User: The target is ribosome-binding factor A from bacteria.
Target sequence: MPYDYSRTDRIGEQIKRELSMLIRNEIKDPRVSMVSILDVEITKDLSKAKVYFDALNQEEHEACEKGLNNAAGFLRRELGHAIKLRNTPSLTFIYDDTEQKANDLSVLIDKAVSSDQKSSDKKSSDKED
Starting binder sequence: DRRRRRRRLRRAAKEYYRRFRYFKRFYEENRPYLSKRMAEMVLYFMRELRRRARRILEELEAM

Computed backbone of the complex, before any changes:
Amino acid sequence: MPYDYSRTDRIGEQIKRELSMLIRNEIKDPRVSMVSILDVEITKDLSKAKVYFDALNQEEHEACEKGLNNAAGFLRRELGHAIKLRNTPSLTFIYDDTEQKANDLSVLIDKAVSSDQKSSDKKSSDKED
Amino acid sequence: DRRRRRRRLRRAAKEYYRRFRYFKRFYEENRPYLSKRMAEMVLYFMRELRRRARRILEELEAM
Repeated sequence: MPYDYSRTDRIGEQIKRELSMLIRNEIKDPRVSMVSILDVEITKDLSKAKVYFDALNQEEHEACEKGLNNAAGFLRRELGHAIKLRNTPSLTFIYDDTEQKANDLSVLIDKAVSSDQKSSDKKSSDKED
Repeated sequence: DRRRRRRRLRRAAKEYYRRFRYFKRFYEENRPYLSKRMAEMVLYFMRELRRRARRILEELEAM
């Protein structure tokens, strides 16, 4: 079923939408508020939520992560007003470097193939590990 | 063999993220032509592909 989402997935998507609005509207520092919420992973008991984000200015991502986590208590309280959950999950903001790491893996794979010469290339291309 | 497992994990993470990027572009370019049901299914696949890539990258860092 295309809509076979878990309850935590549905709540995570709701939190993603609400946090995106709250951060844009309530956080005054543009270095902290200029983010995209990419994913929200929430525990089954709804006690904790990992909020993965991307910063528009990658050079400031550490400051952005610190600022968002410093505001986490405020954002949790505002989220509690917007979403009617029995318990609002605690929020941890995590800079998502998945794209950069995936790109770095592509460079590493290319180097390994070159160093192994052409015979290794043929074996690797015939078999997906 | 730990070295072969690392190579396989690296290739898998790259492939999952590549597929994520493909579906993201497809969604962005075709959203007005997708039914609600199809759009939700594509978004679900995108989320799962990105999550799988992230989990593999986390495993590689712990090795």
Every complex discussed here is a model's output, and every effect on binding is a prediction scored from such models, not a measurement.
The first trial is A13D. Ala13 sits on the binder's helix 1, just grazing the target's Leu105. What does an acidic side chain do there?

Expert: A13D is predicted to destabilize the complex strongly, so the starting design remains the working design. The modelled interface is no longer reliable, and Asp13's own contacts can't be read. A likely reason is that a charged side chain suits the greasy surface around the target's Leu105 poorly, whereas small, neutral Ala13 sits there without trouble.

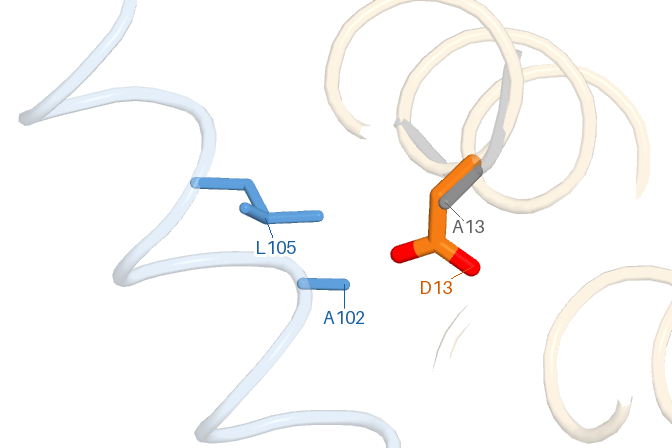
Binder replacement A13D near the target's Ala102 and Leu105, with the old side chain in gray, the new one in orange and the target's residues in blue. Only one of the repeated predictions is pictured each time, with dashes for its possible hydrogen bonds; some don't hold up in repeat predictions, and the text doesn't count them.

User: Next is R10A, one turn earlier on helix 1. Arg10 lies against the target's Leu105 and Ile109. What happens when that long side chain is cut back?

Expert: Predicted binding is improved, and R10A is carried forward. Ala10 now rests against the target's Ser106, and the whole pose shifts. Binder Arg3 gains a salt bridge with the target's Asp116, Arg7 reaches Ile109, and Tyr17 hydrogen-bonds to Asp96, while Lys14 gives up its contacts with Ser106 and Ile109. Perhaps the smaller side chain lets the helix settle differently.

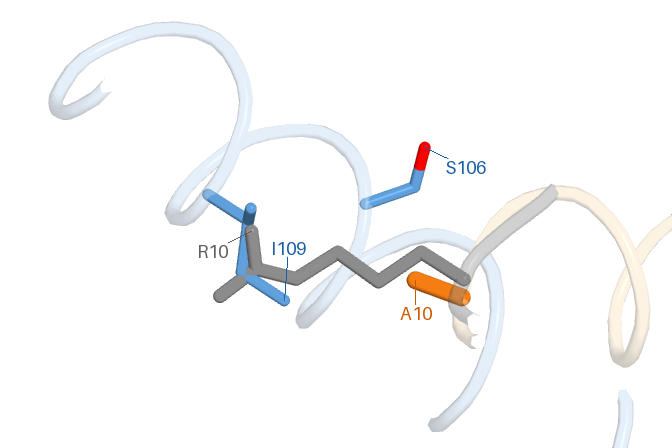
Binder replacement R10A, with the target's Ser106 and Ile109.

User: Then Y17F, which removes only a hydroxyl. In the working design, binder Tyr17 hydrogen-bonds to the target's Asp96 and also touches Thr98 and Glu99. Does the hydroxyl matter?

Expert: In this pose it seems to: predicted binding is reduced, and Tyr17 stays. Phe17 keeps the aromatic ring but can't make the hydrogen bond to Asp96, which may explain the loss. The model doesn't place Phe17 confidently, so its remaining contacts are uncertain.

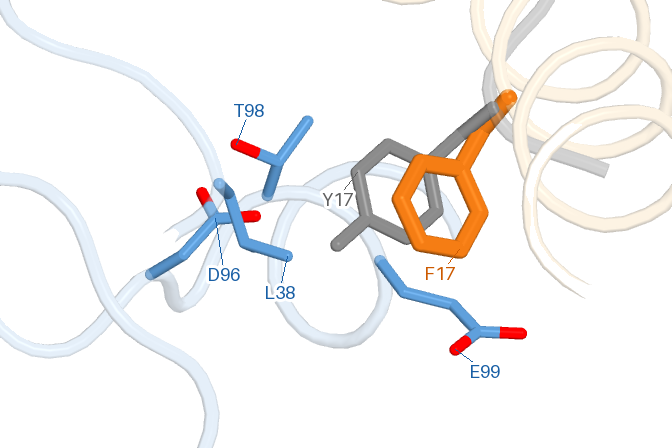
Binder replacement Y17F beside the target's Leu38, Asp96, Thr98 and Glu99.

User: The next trial pairs R3Y, near the start of helix 1, with R52A on helix 2. Arg3 has its salt bridge with the target's Asp116; Arg52 has no steady contact with the target. How does the pair fare?

Expert: The pair is predicted to stabilize the complex, and both replacements are kept. Tyr3 trades the salt bridge for broader contact with the target's Ala112, Val113 and Asp116, which an aromatic ring can plausibly provide. Position 52 touches nothing steadily before or after. The contacts therefore change mainly at position 3, but the trial doesn't separate the two effects.

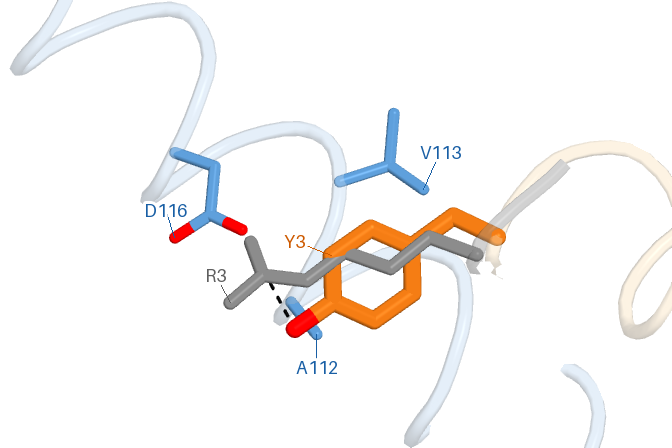
Binder replacement R3Y, with the target's Ala112, Val113 and Asp116.

User: Now two helix 2 replacements together, Y44I and R47E. Tyr44 lies against the target's Tyr5. Arg47 forms salt bridges with Asp9 and Glu13, and also contacts Tyr5 and Asp39. What do they do?

Expert: Together they are predicted to destabilize the complex strongly, and neither is kept. The model loses a dependable pose for both residues. R47E puts a negative charge where the target is already negative, so repulsion probably contributes. Y44I also removes an aromatic ring beside Tyr5, and the share of each can't be told.

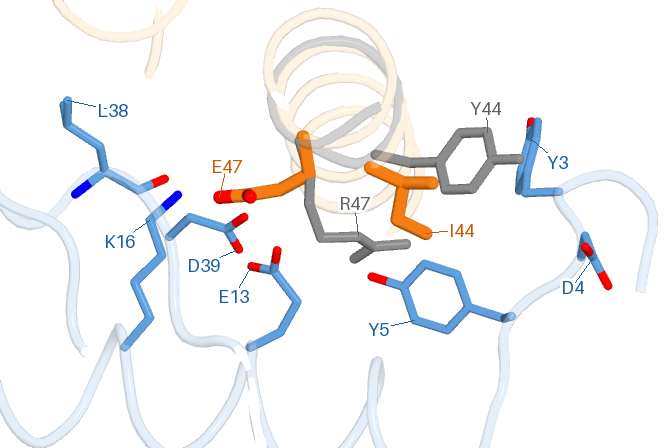
Binder replacements Y44I and R47E, with the target's Tyr3, Asp4, Tyr5, Glu13, Lys16, Leu38 and Asp39.

User: Back on helix 1, the next trial is Y3E with R6A. Tyr3 has its contacts with the target's Ala112, Val113 and Asp116, and Arg6 only brushes Ile109. Can Glu replace the ring?

Expert: Predicted binding is reduced, so Tyr3 and Arg6 remain. Glu3 has no steady contact with the target, and its negative charge is a poor match for nearby Asp116. Ala6 brushes Ile109 much as Arg6 did. Binder Lys14 gains a hydrogen bond to the target's Ser106, evidently not enough to compensate. Lost contact at position 3 is the likelier cause, though the replacements weren't tried apart.

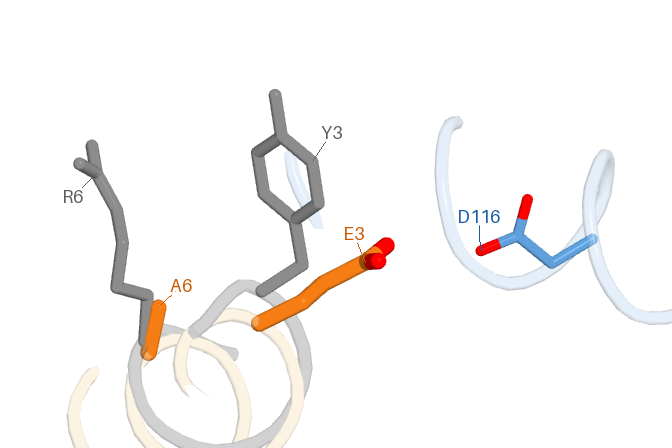
Binder replacements Y3E and R6A, with the target's Asp116.

User: What about R7I on helix 1 with A53M on helix 2? Arg7 touches the target's Ile109 and forms a salt bridge with Asp110, while Ala53 is only marginally in contact with Thr98.

Expert: Predicted binding is improved, and both replacements join the working design. The pose shifts again. Ile7 has no steady contact, but binder Lys14 picks up the salt bridge with Asp110 and touches Ile109, and Ala10 now meets Leu105. The longer Met53 rests firmly against Thr98. Tyr17 loses its hydrogen bond to Asp96. The gain may come from this rearrangement, but it can't be assigned to either replacement.

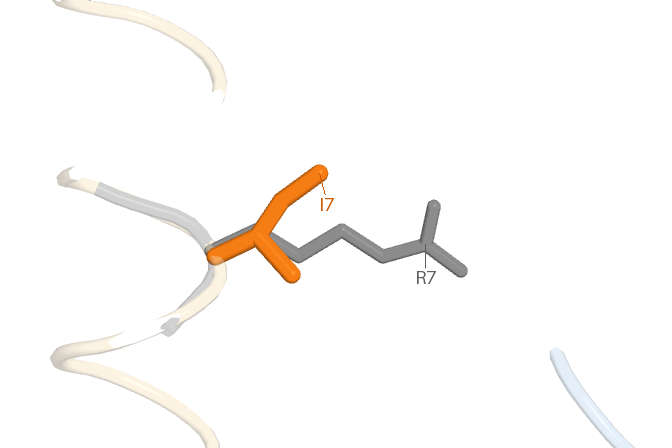
Binder replacements R7I and A53M, in a close-up centred on position 7.

User: R11L comes next. Arg11, on helix 1, is only loosely in touch with the target's Ile109. Does a greasy side chain do more?

Expert: Yes, R11L is predicted to stabilize the complex, and it is carried forward. Leu11 sits squarely against Ile109. This is a single replacement, so the effect belongs to it: a nonpolar side chain probably suits a nonpolar neighbour better than a charged one does.

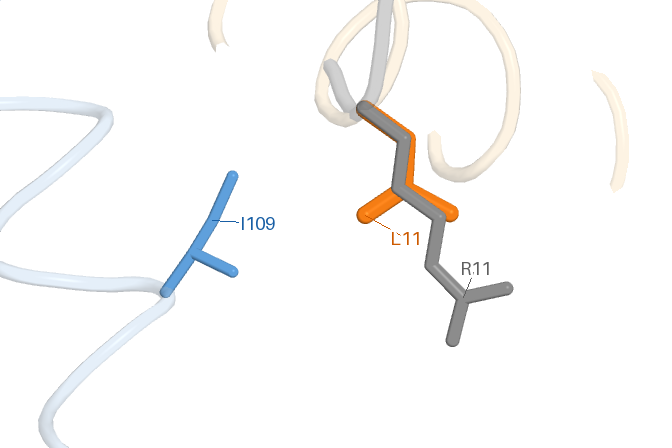
Binder replacement R11L against the target's Ile109.

User: Would the same idea work at position 10? The trial is A10L, where Ala10 touches the target's Leu105.

Expert: No, predicted binding is reduced, and Ala10 stays. Leu10 still touches Leu105, but binder Lys14 loses its contact with the target's Ser106, while Tyr17 gains one there. The bulkier side chain may disturb its neighbours without adding a new contact of its own.

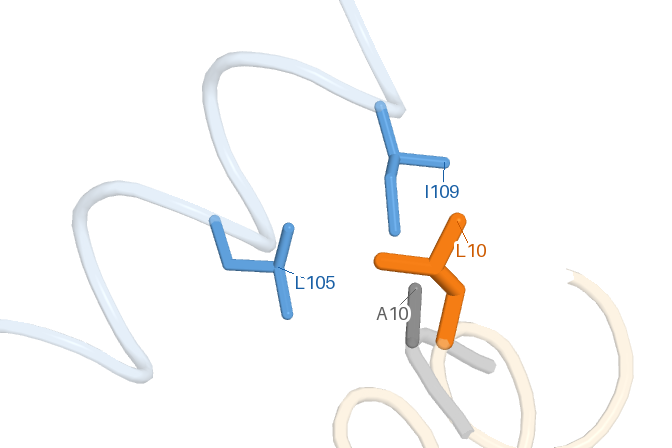
Binder replacement A10L, with the target's Leu105 and Ile109.

User: On helix 2, R50Y swaps charge for an aromatic ring. Arg50 forms a salt bridge with the target's Glu99 and lies against Leu38 and Thr98. What is the result?

Expert: R50Y is predicted to destabilize the complex, so Arg50 is retained. Tyr50 touches Asp96 and Thr98 and hydrogen-bonds to the backbone of Glu99, but it can't replace the salt bridge. Binder Phe20 also loses its contact with Glu99. The lost charge pairing is a reasonable explanation.

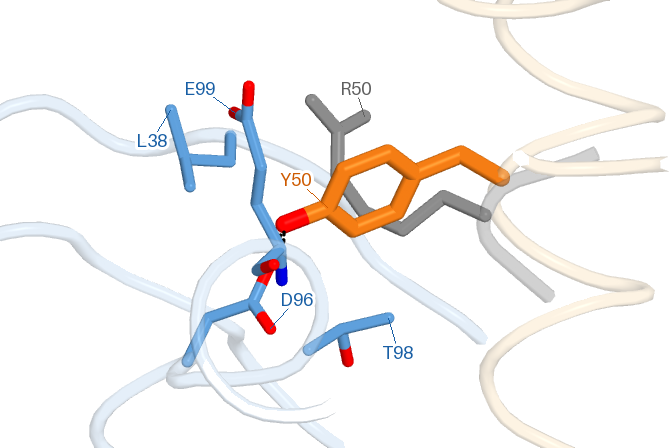
Binder replacement R50Y, with the target's Leu38, Asp96, Thr98 and Glu99.

User: Y17F returns, now with R25N, both on helix 1. In the current pose, Tyr17 touches the target's Ala102 and Asn103 and hydrogen-bonds to Asn103. Arg25 has no steady contact. Does the pair change anything?

Expert: Predicted binding is essentially unchanged, and the working design stands. Phe17 keeps the contacts with Ala102 and Asn103 but loses the hydrogen bond. Asn25, like Arg25, has no steady contact with the target.

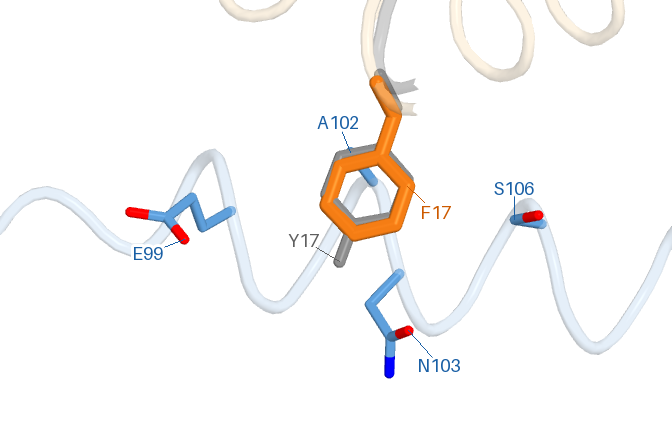
Binder replacement Y17F, made alongside R25N, with the target's Glu99, Ala102, Asn103 and Ser106.

User: And Y17F alone, on the same working design?

Expert: Again there is no clear difference in predicted binding, and Tyr17 is kept. The hydrogen bond to the target's Asn103 seems to add little here, whereas losing the one to Asp96 in the earlier pose came with a reduction. The hydroxyl's value apparently depends on the pose, with the ring's contacts persisting in this one.

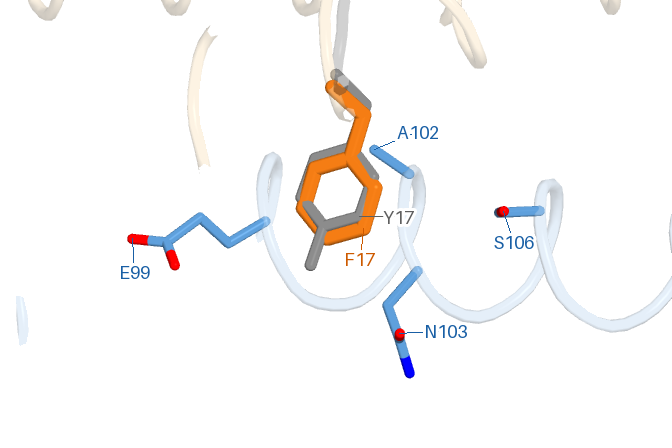
Binder replacement Y17F alone, with the target's Glu99, Ala102, Asn103 and Ser106.

User: R21M and Y22F are tried together further along helix 1. Neither Arg21 nor Tyr22 has a steady contact with the target. Is there anything to gain?

Expert: Little, it seems: predicted binding is about the same, and neither is adopted. Met21 makes only faint contact with the target's Glu99, and Phe22 makes none that is steady. That fits positions at or beyond the interface's edge.

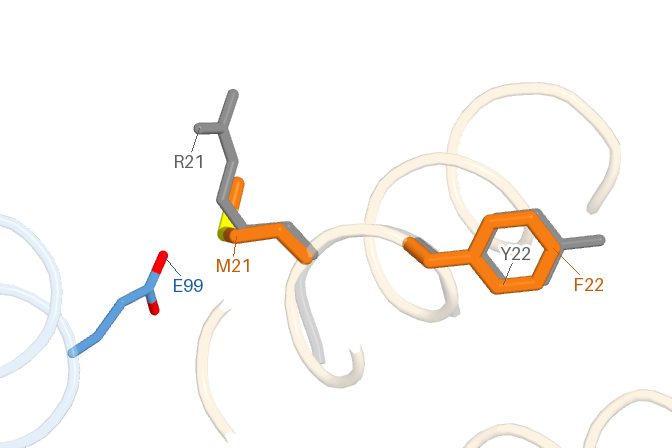
Binder replacements R21M and Y22F, with the target's Glu99.

User: The next pair is K14M and Y17K. Lys14 forms a salt bridge with the target's Asp110 and touches Ser106 and Ile109; Tyr17 has its contacts with Ala102 and Asn103. What if the charge moves from 14 to 17?

Expert: Predicted binding is reduced, and both original residues stay. Met14 touches more of the surface, including Ala102 and Leu105, but can't pair with Asp110. Lys17 still reaches Asn103 and adds a hydrogen bond to Ser106. Binder Arg50 also loses its salt bridge with Glu99. Fewer charge pairs may outweigh the added contact, though the two replacements can't be separated.

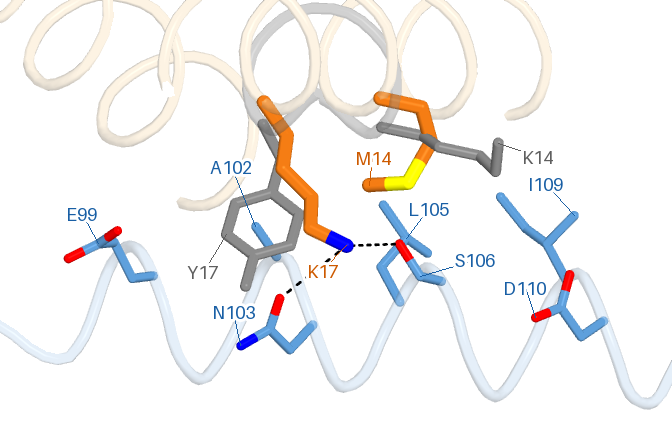
Binder replacements K14M and Y17K, with the target's Glu99, Ala102, Asn103, Leu105, Ser106, Ile109 and Asp110.

User: R25N now comes on its own. Does losing Arg25's positive charge matter?

Expert: Not noticeably. Predicted binding is unchanged, and Arg25 stays. Neither side chain has a steady contact with the target, which probably explains the tolerance.

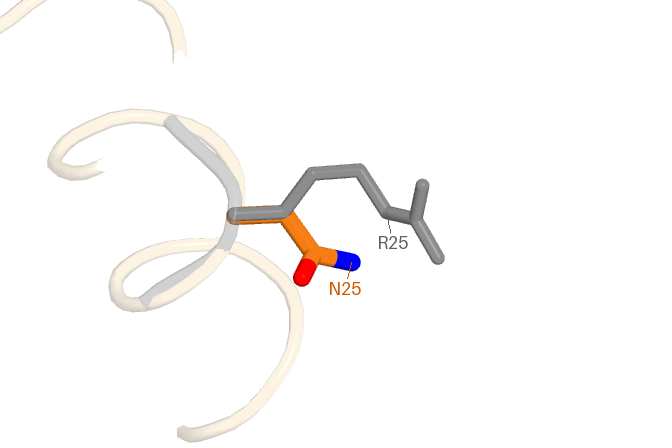
Binder replacement R25N on helix 1.

User: What about R21M with F26L, also on helix 1? Phe26 has no steady contact with the target.

Expert: This pair leaves predicted binding much as it was, and it isn't carried forward. Met21 again only skims the target's Glu99, and Leu26 has no steady contact, so the interface is hardly altered.

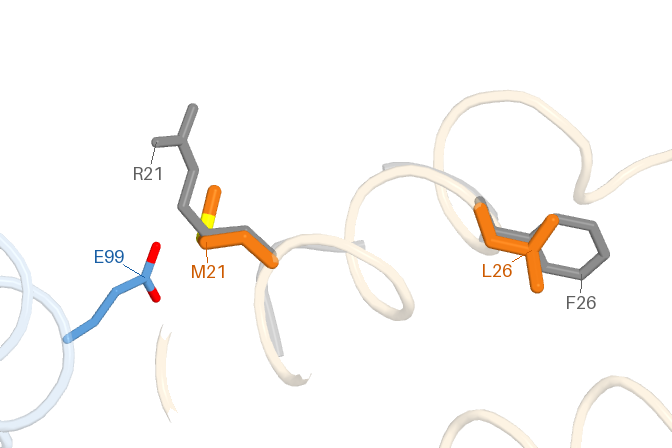
Binder replacements R21M and F26L, with the target's Glu99.

User: Which design is best overall, then?

Expert: It is the one reached with R11L, which combines R10A, R3Y, R52A, R7I, A53M and R11L. Its predicted binding is far better than the starting design's, and its modelled interface is confident.
Final binder sequence: DRYRRRIRLALAAKEYYRRFRYFKRFYEENRPYLSKRMAEMVLYFMRELRRAMRRILEELEAM

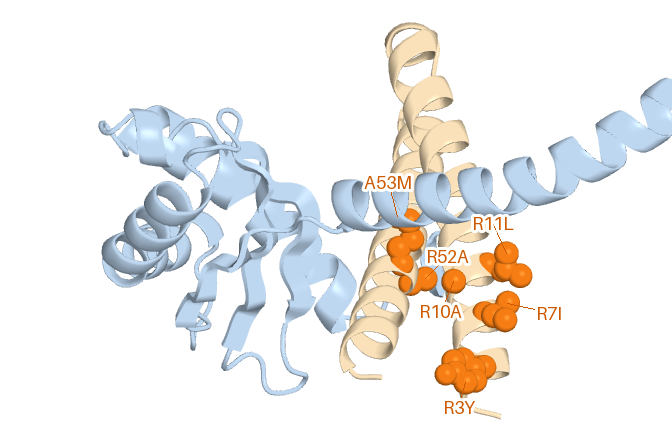
The whole final complex, with the target in pale blue, the binder in pale orange and the side chains that differ from the start as orange spheres.

User: What does this target want from a binder?

Expert: The predictions favor two helices with different jobs. On helix 1, position 10 should stay small, since Ala is preferred to both Arg and Leu, while position 11 favors a nonpolar Leu against the target's Ile109. Position 13 should not be Asp. An aromatic residue suits position 17, with Tyr and Phe equivalent in the final pose. Tyr at 3 and Lys at 14, which pairs with Asp110, also look favorable, but the evidence comes from paired replacements.

Helix 2 mainly supplies positive charge to an acidic surface. Arg50 is supported by its own trial, pairing with Glu99. Arg47 faces Asp9 and Glu13, and reversing its charge is risky, though that was tested only alongside Y44I. Arg51 and Arg54 pair with Asp39 and Glu41 in the model but were never varied. Met53 against Thr98 is promising rather than proven.

Avoid acidic side chains facing the target's acidic patches or its greasy Leu105 and Ile109 surface, and don't assume that bulk always helps. Positions 21, 22, 25 and 26 tolerate the changes tried, so they offer little leverage on predicted binding.